# Mutations in a minibinder against a DinB-like protein

The target was a DinB-like domain-containing protein from Bacillales.

Target sequence: MSEKEQLLSEYGEWIDRVKELADRDETLWSTPLAEGKWTVREVVCHIFRWDEYFFAEAIEKIARGEAPTSEHLNYDEFNENARDYAKASTTEDLVRQTIAAREQLIEAIRSMPEDVYDGDYTDKDGHPFKVAQFIKDFIWHDKHHLRQLELIG

Starting binder sequence: QLPISSEDDTFEEFKKILKEQIKDGSDEDREYVLKVVDSPDFYELFMRYANSFKSEEELEEFADHFLQAVLEINPEDFDEYFRYFFYILFN

Predicted structure:
């Protein structure tokens, strides 16, 4: 299995975890990860909103032969918007959207020609962007949040 | 009530893990990685998120990820990327 296929397999593990969470009741979804921290629902939505953002501002554009337009966001505002989105969404819709967003990223990346996937890009702020590093960063991000979810049972 | 870990203990354990992970690397790579982690800017940033690690396994996974990123990111870009890196990874 190529490194790309291996990374995409790991990146897809989030989908499996979301499917498992979909079987849990609303009490779990409303549970804060720790005192004063985000709920399970808010964490899932947070990851979903990042997936949406990076698909639109990076991966879809790179797949079309364009430069990414991702930039250094005000992360407090981004996170607050994700929490507002979580309040406006049913658990069923959020689960469906979260799975679809990750599947969309995976398919777009899988379909990239090797030279596009391996390309060196610069985002709107002049930061380096590489597709493989993006996947690795967000695999770690997923695992970090999943470990927090496992702690609440 | 035994304090097995503190934020300073977490940082020292992180450095031990990194040294073990890079022990067979080049002298240049080892020197560079240690220079980064010994900097006051990195220490302050790490300590901001030190309580986010929930197990030694997570710290080892982070150290592996950090090592890969440090060695692959251009040194000129590293300070800006790394602040972004920590913020994204832990938020």

All structures were modelled, so every effect on binding reported here is a prediction, not a measurement.

## Binder helices 2 and 5 and a loop

The first mutant combined Lys54Glu and Tyr87Glu. The binder's loop residue Lys54 had rested against target Gln148, while Tyr87, in helix 5, had touched target Tyr75 and hydrogen-bonded to target Asp76. The modelled interaction grew stronger, making this mutant the incumbent, the best design so far and the base for further mutation. Glu54 stayed against Gln148, and Glu87 remained beside Tyr75 but hydrogen-bonded to target His72. Binder Glu57 also gained a salt bridge to target Arg147. Removing a positive charge near that arginine may have helped, although neither mutation was tested alone.

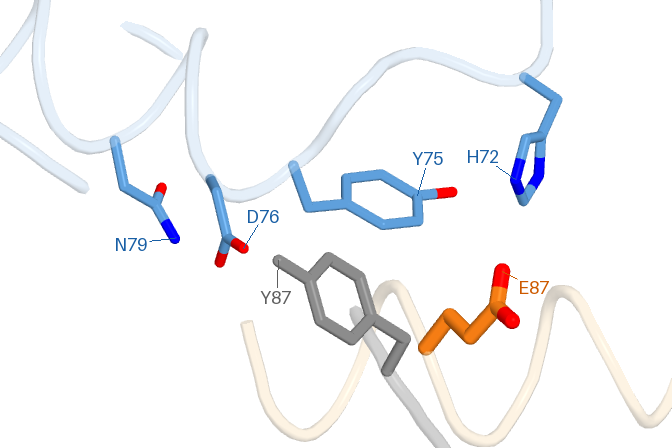
Tyr87Glu beside target His72, Tyr75 and Asp76, with the old side chain gray, the new one orange and target residues blue. In every panel, a dashed line is a polar contact in that particular model; only those that persist from model to model count as bonds in the text.

Arg30Gln altered a helix 2 residue that had no lasting contact with the target. The modelled interaction was essentially unchanged, and the incumbent stayed. Gln30 made no steady contact either, which probably explains the indifference.

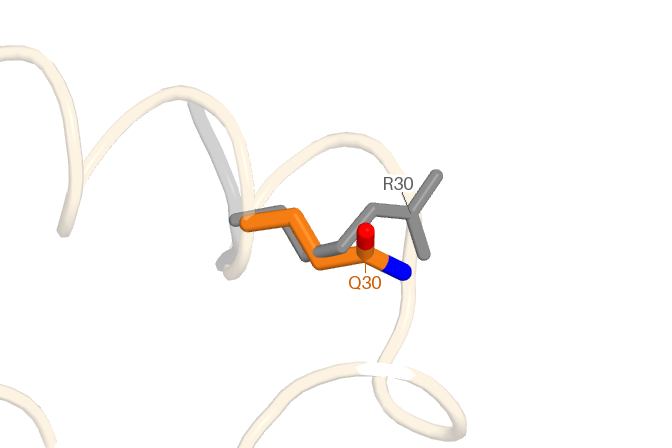
Arg30Gln, with no target residue near enough to be drawn.

## Around target Asp137

Tyr81Arg replaced a helix 5 tyrosine that hydrogen-bonded to target Asp137. The modelled interaction became much weaker. Arg81 formed a salt bridge with Asp137, but the bridge from binder Glu72 to target Lys136 disappeared, among other shifts. A flexible, charged chain apparently could not stand in for a rigid ring carrying a hydroxyl.

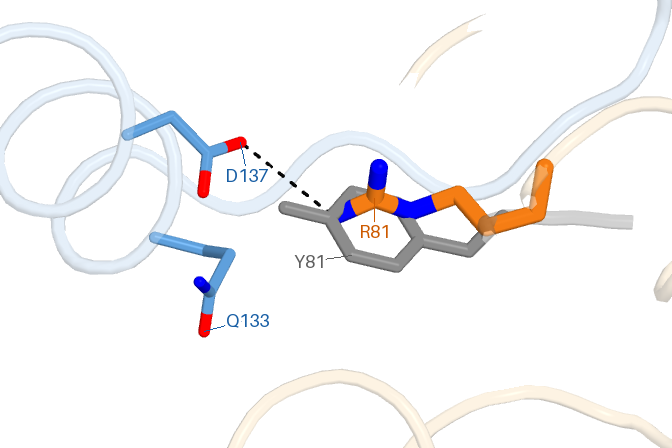
Tyr81Arg near target Gln133 and Asp137.

His65Phe was then paired with Tyr81Arg. Both original residues hydrogen-bonded to target Asp137, and His65, in helix 4, also lay against target Lys136 and Trp140. This mutant's modelled interaction was far weaker than the incumbent's, and no reliable binding arrangement emerged. Changing both partners of Asp137 may have been too disruptive, though Tyr81Arg had been very costly by itself.

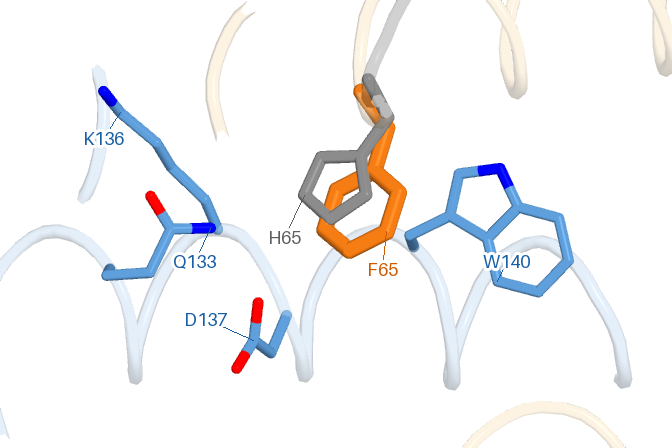
His65Phe near target Gln133, Lys136, Asp137 and Trp140.

Another mutant joined Ser52Lys to Tyr81Arg, changing a helix 3 serine that grazed target His144 along with the tyrosine bonded to Asp137. The modelled interaction weakened. Lys52 only skimmed His144, and Arg81 again bridged to Asp137, while the binder lost contacts with target Gln133 and Pro128. The missing tyrosine was the likely cause; the contacts did not explain why the penalty was smaller than for Tyr81Arg alone.

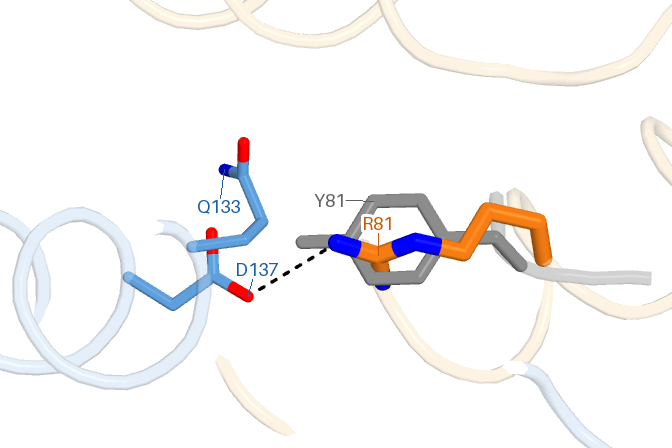
Tyr81Arg in the double mutant, near target Gln133 and Asp137.

## The C-terminus and the face of helices 4 and 5

Ile73Leu and Asn91Tyr changed two loop residues. Ile73 had leaned on target Gln133, and the terminal Asn91 had touched target Tyr75 and made a backbone hydrogen bond with target His46. A weaker modelled interaction resulted. Tyr91 added contacts with target Asn79 and His145, but Leu73 scarcely reached Gln133, and binder Ile88 lost touch with target Phe138. The gains at the terminus may have come at the expense of packing nearby.

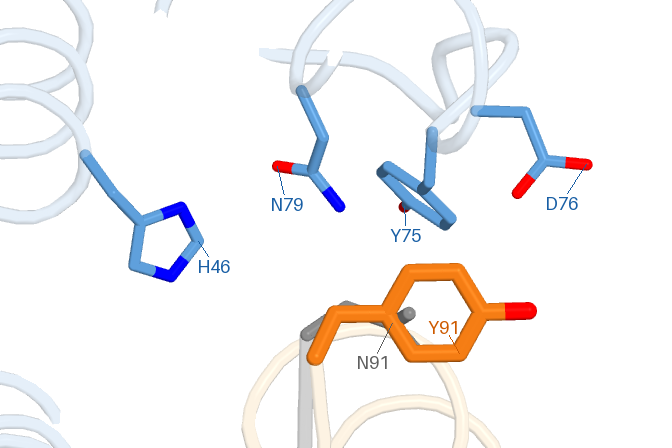
Asn91Tyr near target His46, Tyr75, Asp76 and Asn79.

Ala69His and Asp77Val came next. Ala69, in helix 4, had just brushed target Gln133, and Asp77, in helix 5, had sat against target Pro128. The modelled interaction weakened sharply, and the binder could not be placed with confidence. Histidine may have crowded a spot suited to alanine, or the branched valine may have unsettled helix 5, but the two effects could not be separated.

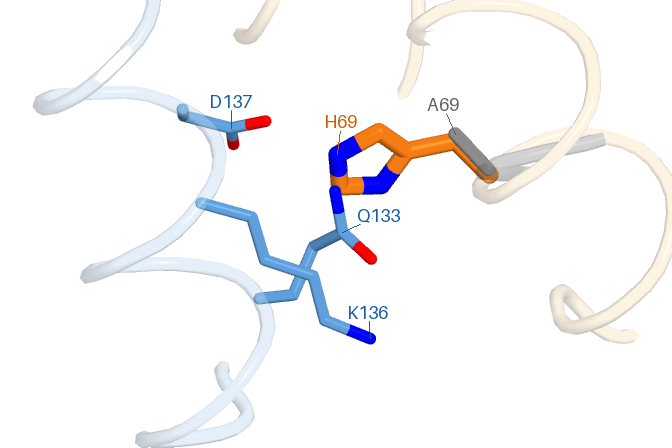
Ala69His overlaid on the earlier design's pose, near target Gln133, Lys136 and Asp137.

Glu58Leu and Phe62Leu altered two helix 4 residues that lay against target Trp140. Glu58 also contacted target Arg147 and hydrogen-bonded to target His144. The pair left the modelled interaction far weaker, with no dependable docked structure. Leucine supplies neither a carboxylate for the polar partners nor an aromatic face for the tryptophan, and either loss could have mattered.

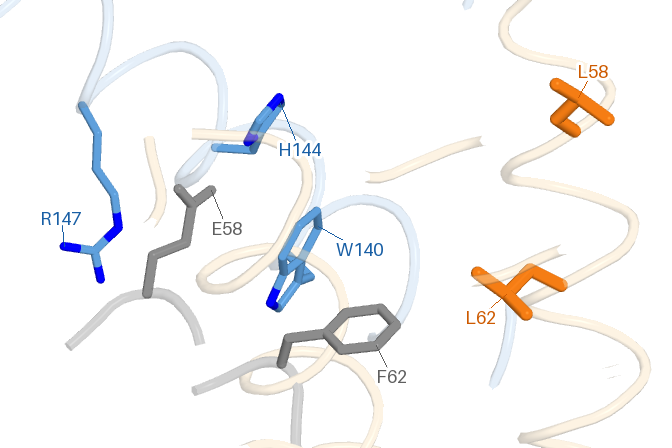
Glu58Leu and Phe62Leu overlaid on the earlier design's pose, near target Trp140, His144 and Arg147.

Gln68Arg was combined with Leu89Tyr. In helix 4, Gln68 had hydrogen-bonded to target Gln133 and touched target Lys136; in helix 5, Leu89 had nestled against target Asp137 and Trp140. The modelled interaction was much weaker, and the binder's position became uncertain. Arginine could have been repelled by Lys136, and tyrosine may have been too large for the leucine's space.

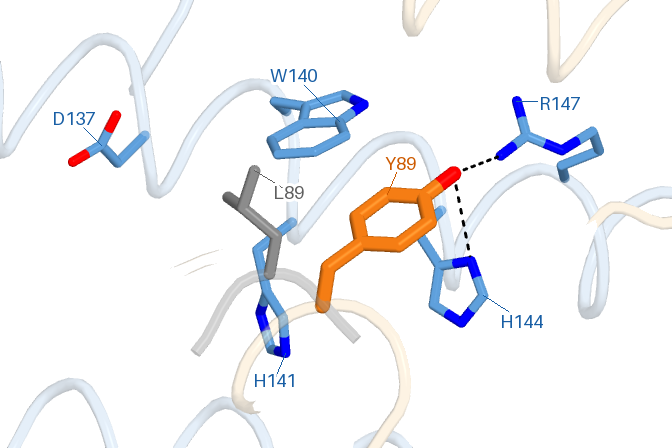
Leu89Tyr near target Asp137, Trp140, His141 and His144.

Glu57Asp and Glu87Met changed the helix 4 glutamate that bridged to target Arg147 and the helix 5 glutamate that engaged target His72 and Tyr75. Together they weakened the modelled interaction. The shorter Asp57 hardly reached Arg147, and Met87 kept the Tyr75 contact without the hydrogen bond to His72. Either lost polar link might account for the decline.

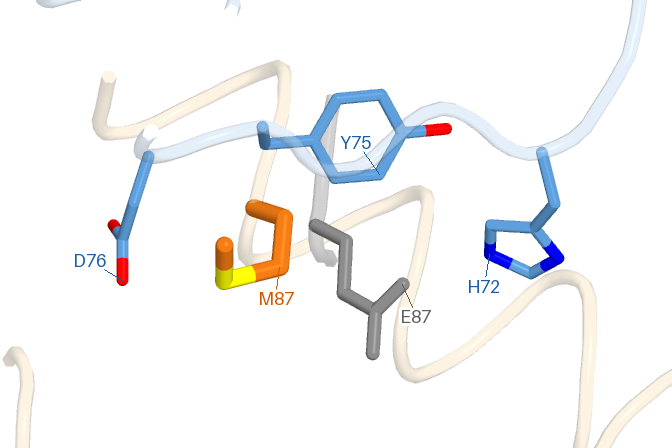
Glu87Met near target His72, Tyr75 and Asp76.

## Around target Phe129, Trp140 and His144

Ser52Gln and Phe85Arg replaced residues that made only glancing contact in the incumbent, with target His144 and Asp137 respectively. The modelled interaction strengthened, and both mutations were carried forward. Gln52 hydrogen-bonded to His144, Arg85 lay against target Phe129, and binder Glu80 gained a hydrogen bond to target His127, although the Glu57 salt bridge was lost. Longer polar side chains plausibly reached partners the originals had missed, but their separate contributions remained unknown.

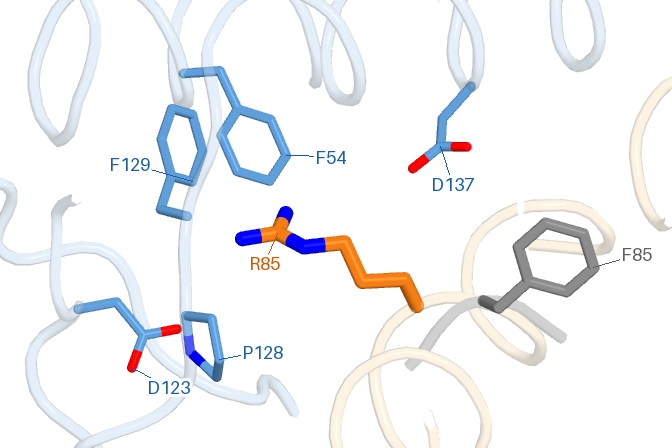
Phe85Arg near target Phe54, Asp123, Phe129 and Asp137.

Glu61Ser and Gln68Glu both lay in helix 4. Glu61 had formed a salt bridge with target Arg147, and Gln68 had engaged target Gln133 and Lys136. Relative to the new incumbent, the modelled interaction was weaker. Ser61 hydrogen-bonded to target Trp140, and Glu68 bridged to Lys136 but gave up the bond to Gln133. The bond from binder Glu80 to target His127 also vanished. The new links evidently did not repay those lost.

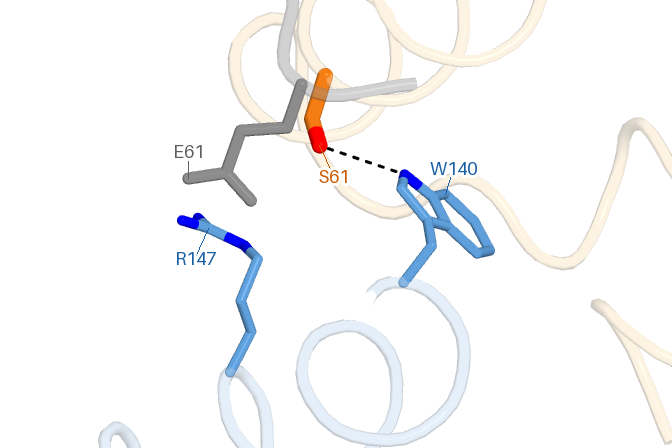
Glu61Ser in the double mutant, near target Trp140 and Arg147.

Glu61Ser was then made alone, again removing the salt bridge to target Arg147. The modelled interaction became stronger, and this mutant took over as incumbent. Ser61 made backbone and side-chain hydrogen bonds with target Trp140, suggesting that a small polar residue suited this spot better than a long acidic one. The comparison also implicated Gln68Glu in the preceding decline.

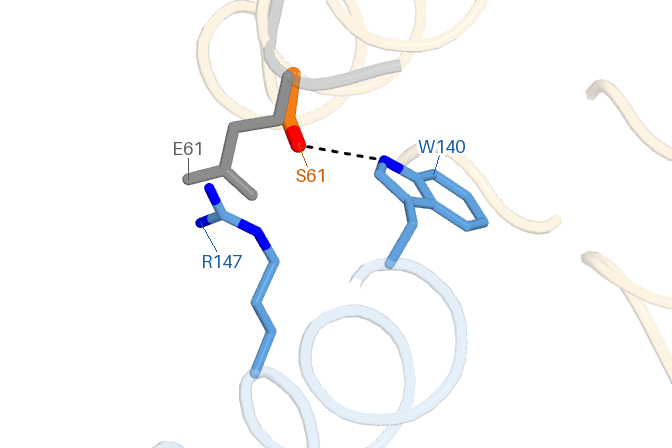
Glu61Ser as a single mutation, near target Trp140 and Arg147.

His65Phe, now on its own, replaced the histidine that touched target Lys136 and Trp140 and hydrogen-bonded to target Asp137. It weakened the modelled interaction. Phe65 still lay against Asp137 and Trp140, but lost both the hydrogen bond and the Lys136 contact. Although binder Arg85 gained a salt bridge to Asp137, a nonpolar ring was probably a poor neighbour for that carboxylate.

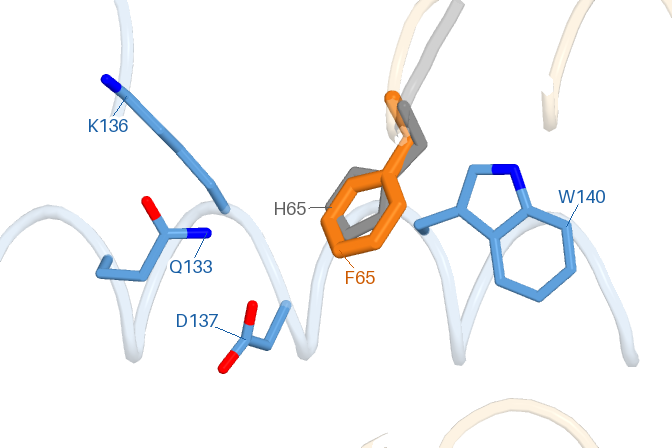
His65Phe as a single mutation, near target Gln133, Lys136, Asp137 and Trp140.

## Helix 5 and the target's aromatic residues

Ile88Val and Phe90Leu shrank two hydrophobic residues in helix 5. Ile88 had fitted among target Trp50, Phe54, Tyr75 and Phe138, and Phe90 had rested on target Trp140. A much weaker modelled interaction followed. Val88 no longer reached Phe54, Leu90 stayed against Trp140, and the binder lost contacts with target Lys136. The smaller side chains probably filled these aromatic surfaces less completely, though neither was tested separately.

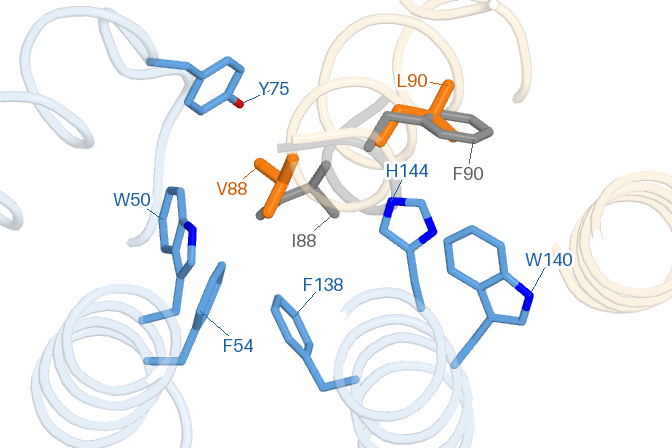
Ile88Val and Phe90Leu near target Trp50, Phe54, Tyr75, Phe138 and Trp140.

Tyr84Phe removed the hydroxyl from a helix 5 ring that lay against target His127. The modelled interaction held about level, so the incumbent was retained. Phe84 kept that contact and made a backbone hydrogen bond with target His72, suggesting that the hydroxyl was dispensable.

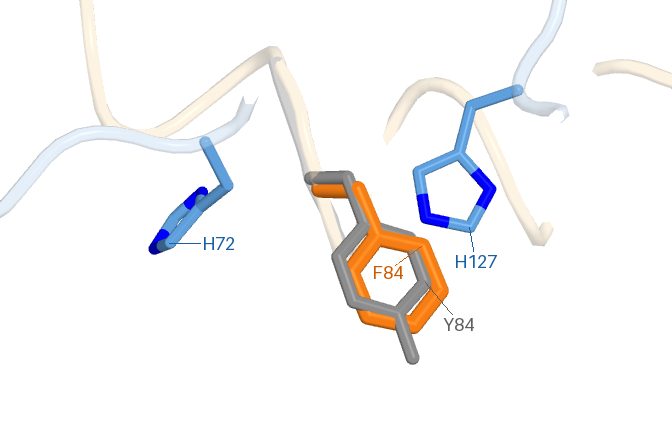
Tyr84Phe near target His72 and His127.

Tyr81Met changed the tyrosine that, in this incumbent, touched target Gln133 as well as hydrogen-bonding to Asp137. The modelled interaction weakened greatly. Met81 contacted target Pro128 instead, and binder Gln68 and Ile73 both lost their hold on Gln133. As with arginine, a flexible replacement seemed unable to support the surrounding contacts as the tyrosine had.

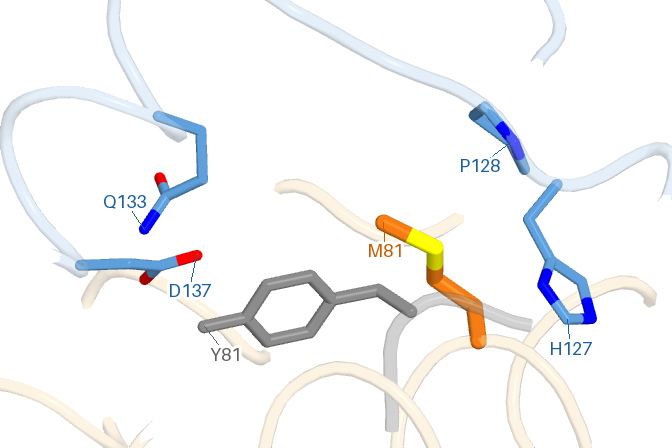
Tyr81Met near target His127, Pro128, Gln133 and Asp137.

Glu58Val was paired with Tyr84Phe; the original residues had touched target Arg147 and His127, respectively. The modelled interaction came out far weaker. Val58 stayed against Arg147, and Phe84 touched target Glu71, His72 and His127, while binder Tyr81 lost its packing against target Asp137. Because Tyr84Phe alone had been neutral, Glu58Val was the likelier cause. Valine removes a negative charge beside the arginine and favors helices poorly, but the contacts did not fully explain so large a drop.

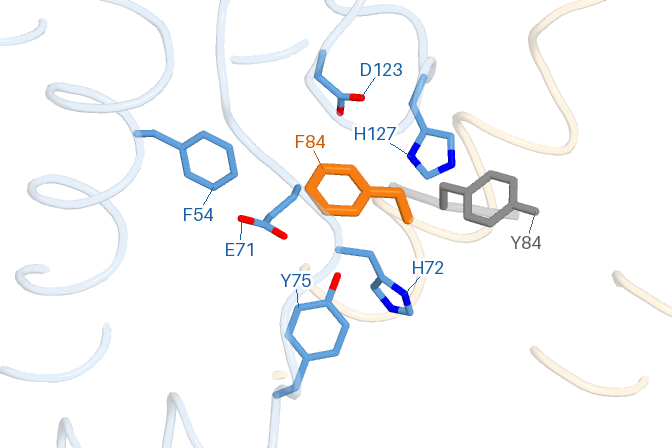
Tyr84Phe in the double mutant, near target Glu71, His72 and His127.

## The complete interface

The best design was the incumbent produced by Glu61Ser, carrying Ser52Gln, Lys54Glu, Glu61Ser, Phe85Arg and Tyr87Glu. Its modelled interaction was much stronger than the starting design's, and its interface was predicted with confidence.

Final binder sequence: QLPISSEDDTFEEFKKILKEQIKDGSDEDREYVLKVVDSPDFYELFMRYANQFESEEELESFADHFLQAVLEINPEDFDEYFRYRFEILFN

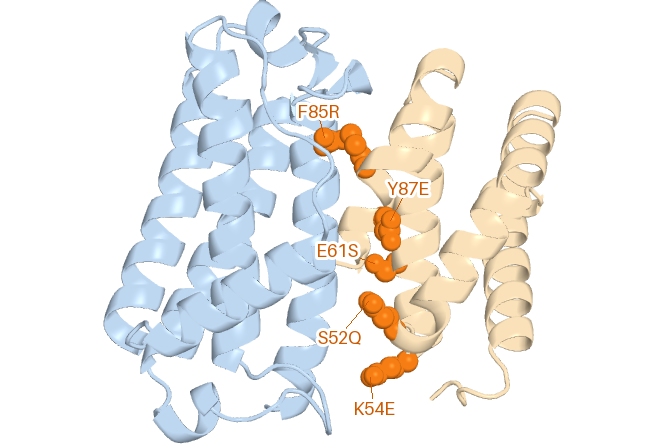
The whole final complex, with the target pale blue, the binder pale orange and side chains that differ from the start as orange spheres.

The predictions favored an interface carried by binder helices 4 and 5. Single mutations gave the clearest guidance: Tyr81 and His65, rings able to hydrogen-bond, suited target Asp137, and the small, polar Ser61 suited target Trp140. Comparisons between mutants supported the neutral Gln68 beside target Gln133 and the acidic Glu58 beside target Arg147.

Evidence from paired mutations was less specific. It favored keeping Ile88 in the target's aromatic pocket, with Phe62, Leu89 and Phe90 around Trp140. At the edges, it supported the long polar side chains of Gln52 near target His144, Arg85 near Phe129 and Glu87 near Tyr75. Binder position 84 accepted tyrosine or phenylalanine, and position 30 accepted arginine or glutamine.

The predictions argued against flexible replacements for Tyr81, nonpolar residues at binder positions 58 and 65, and smaller side chains on the aromatic surfaces. They also cautioned against adding a salt bridge at the cost of a well-placed hydrogen bond, as at positions 68 and 81.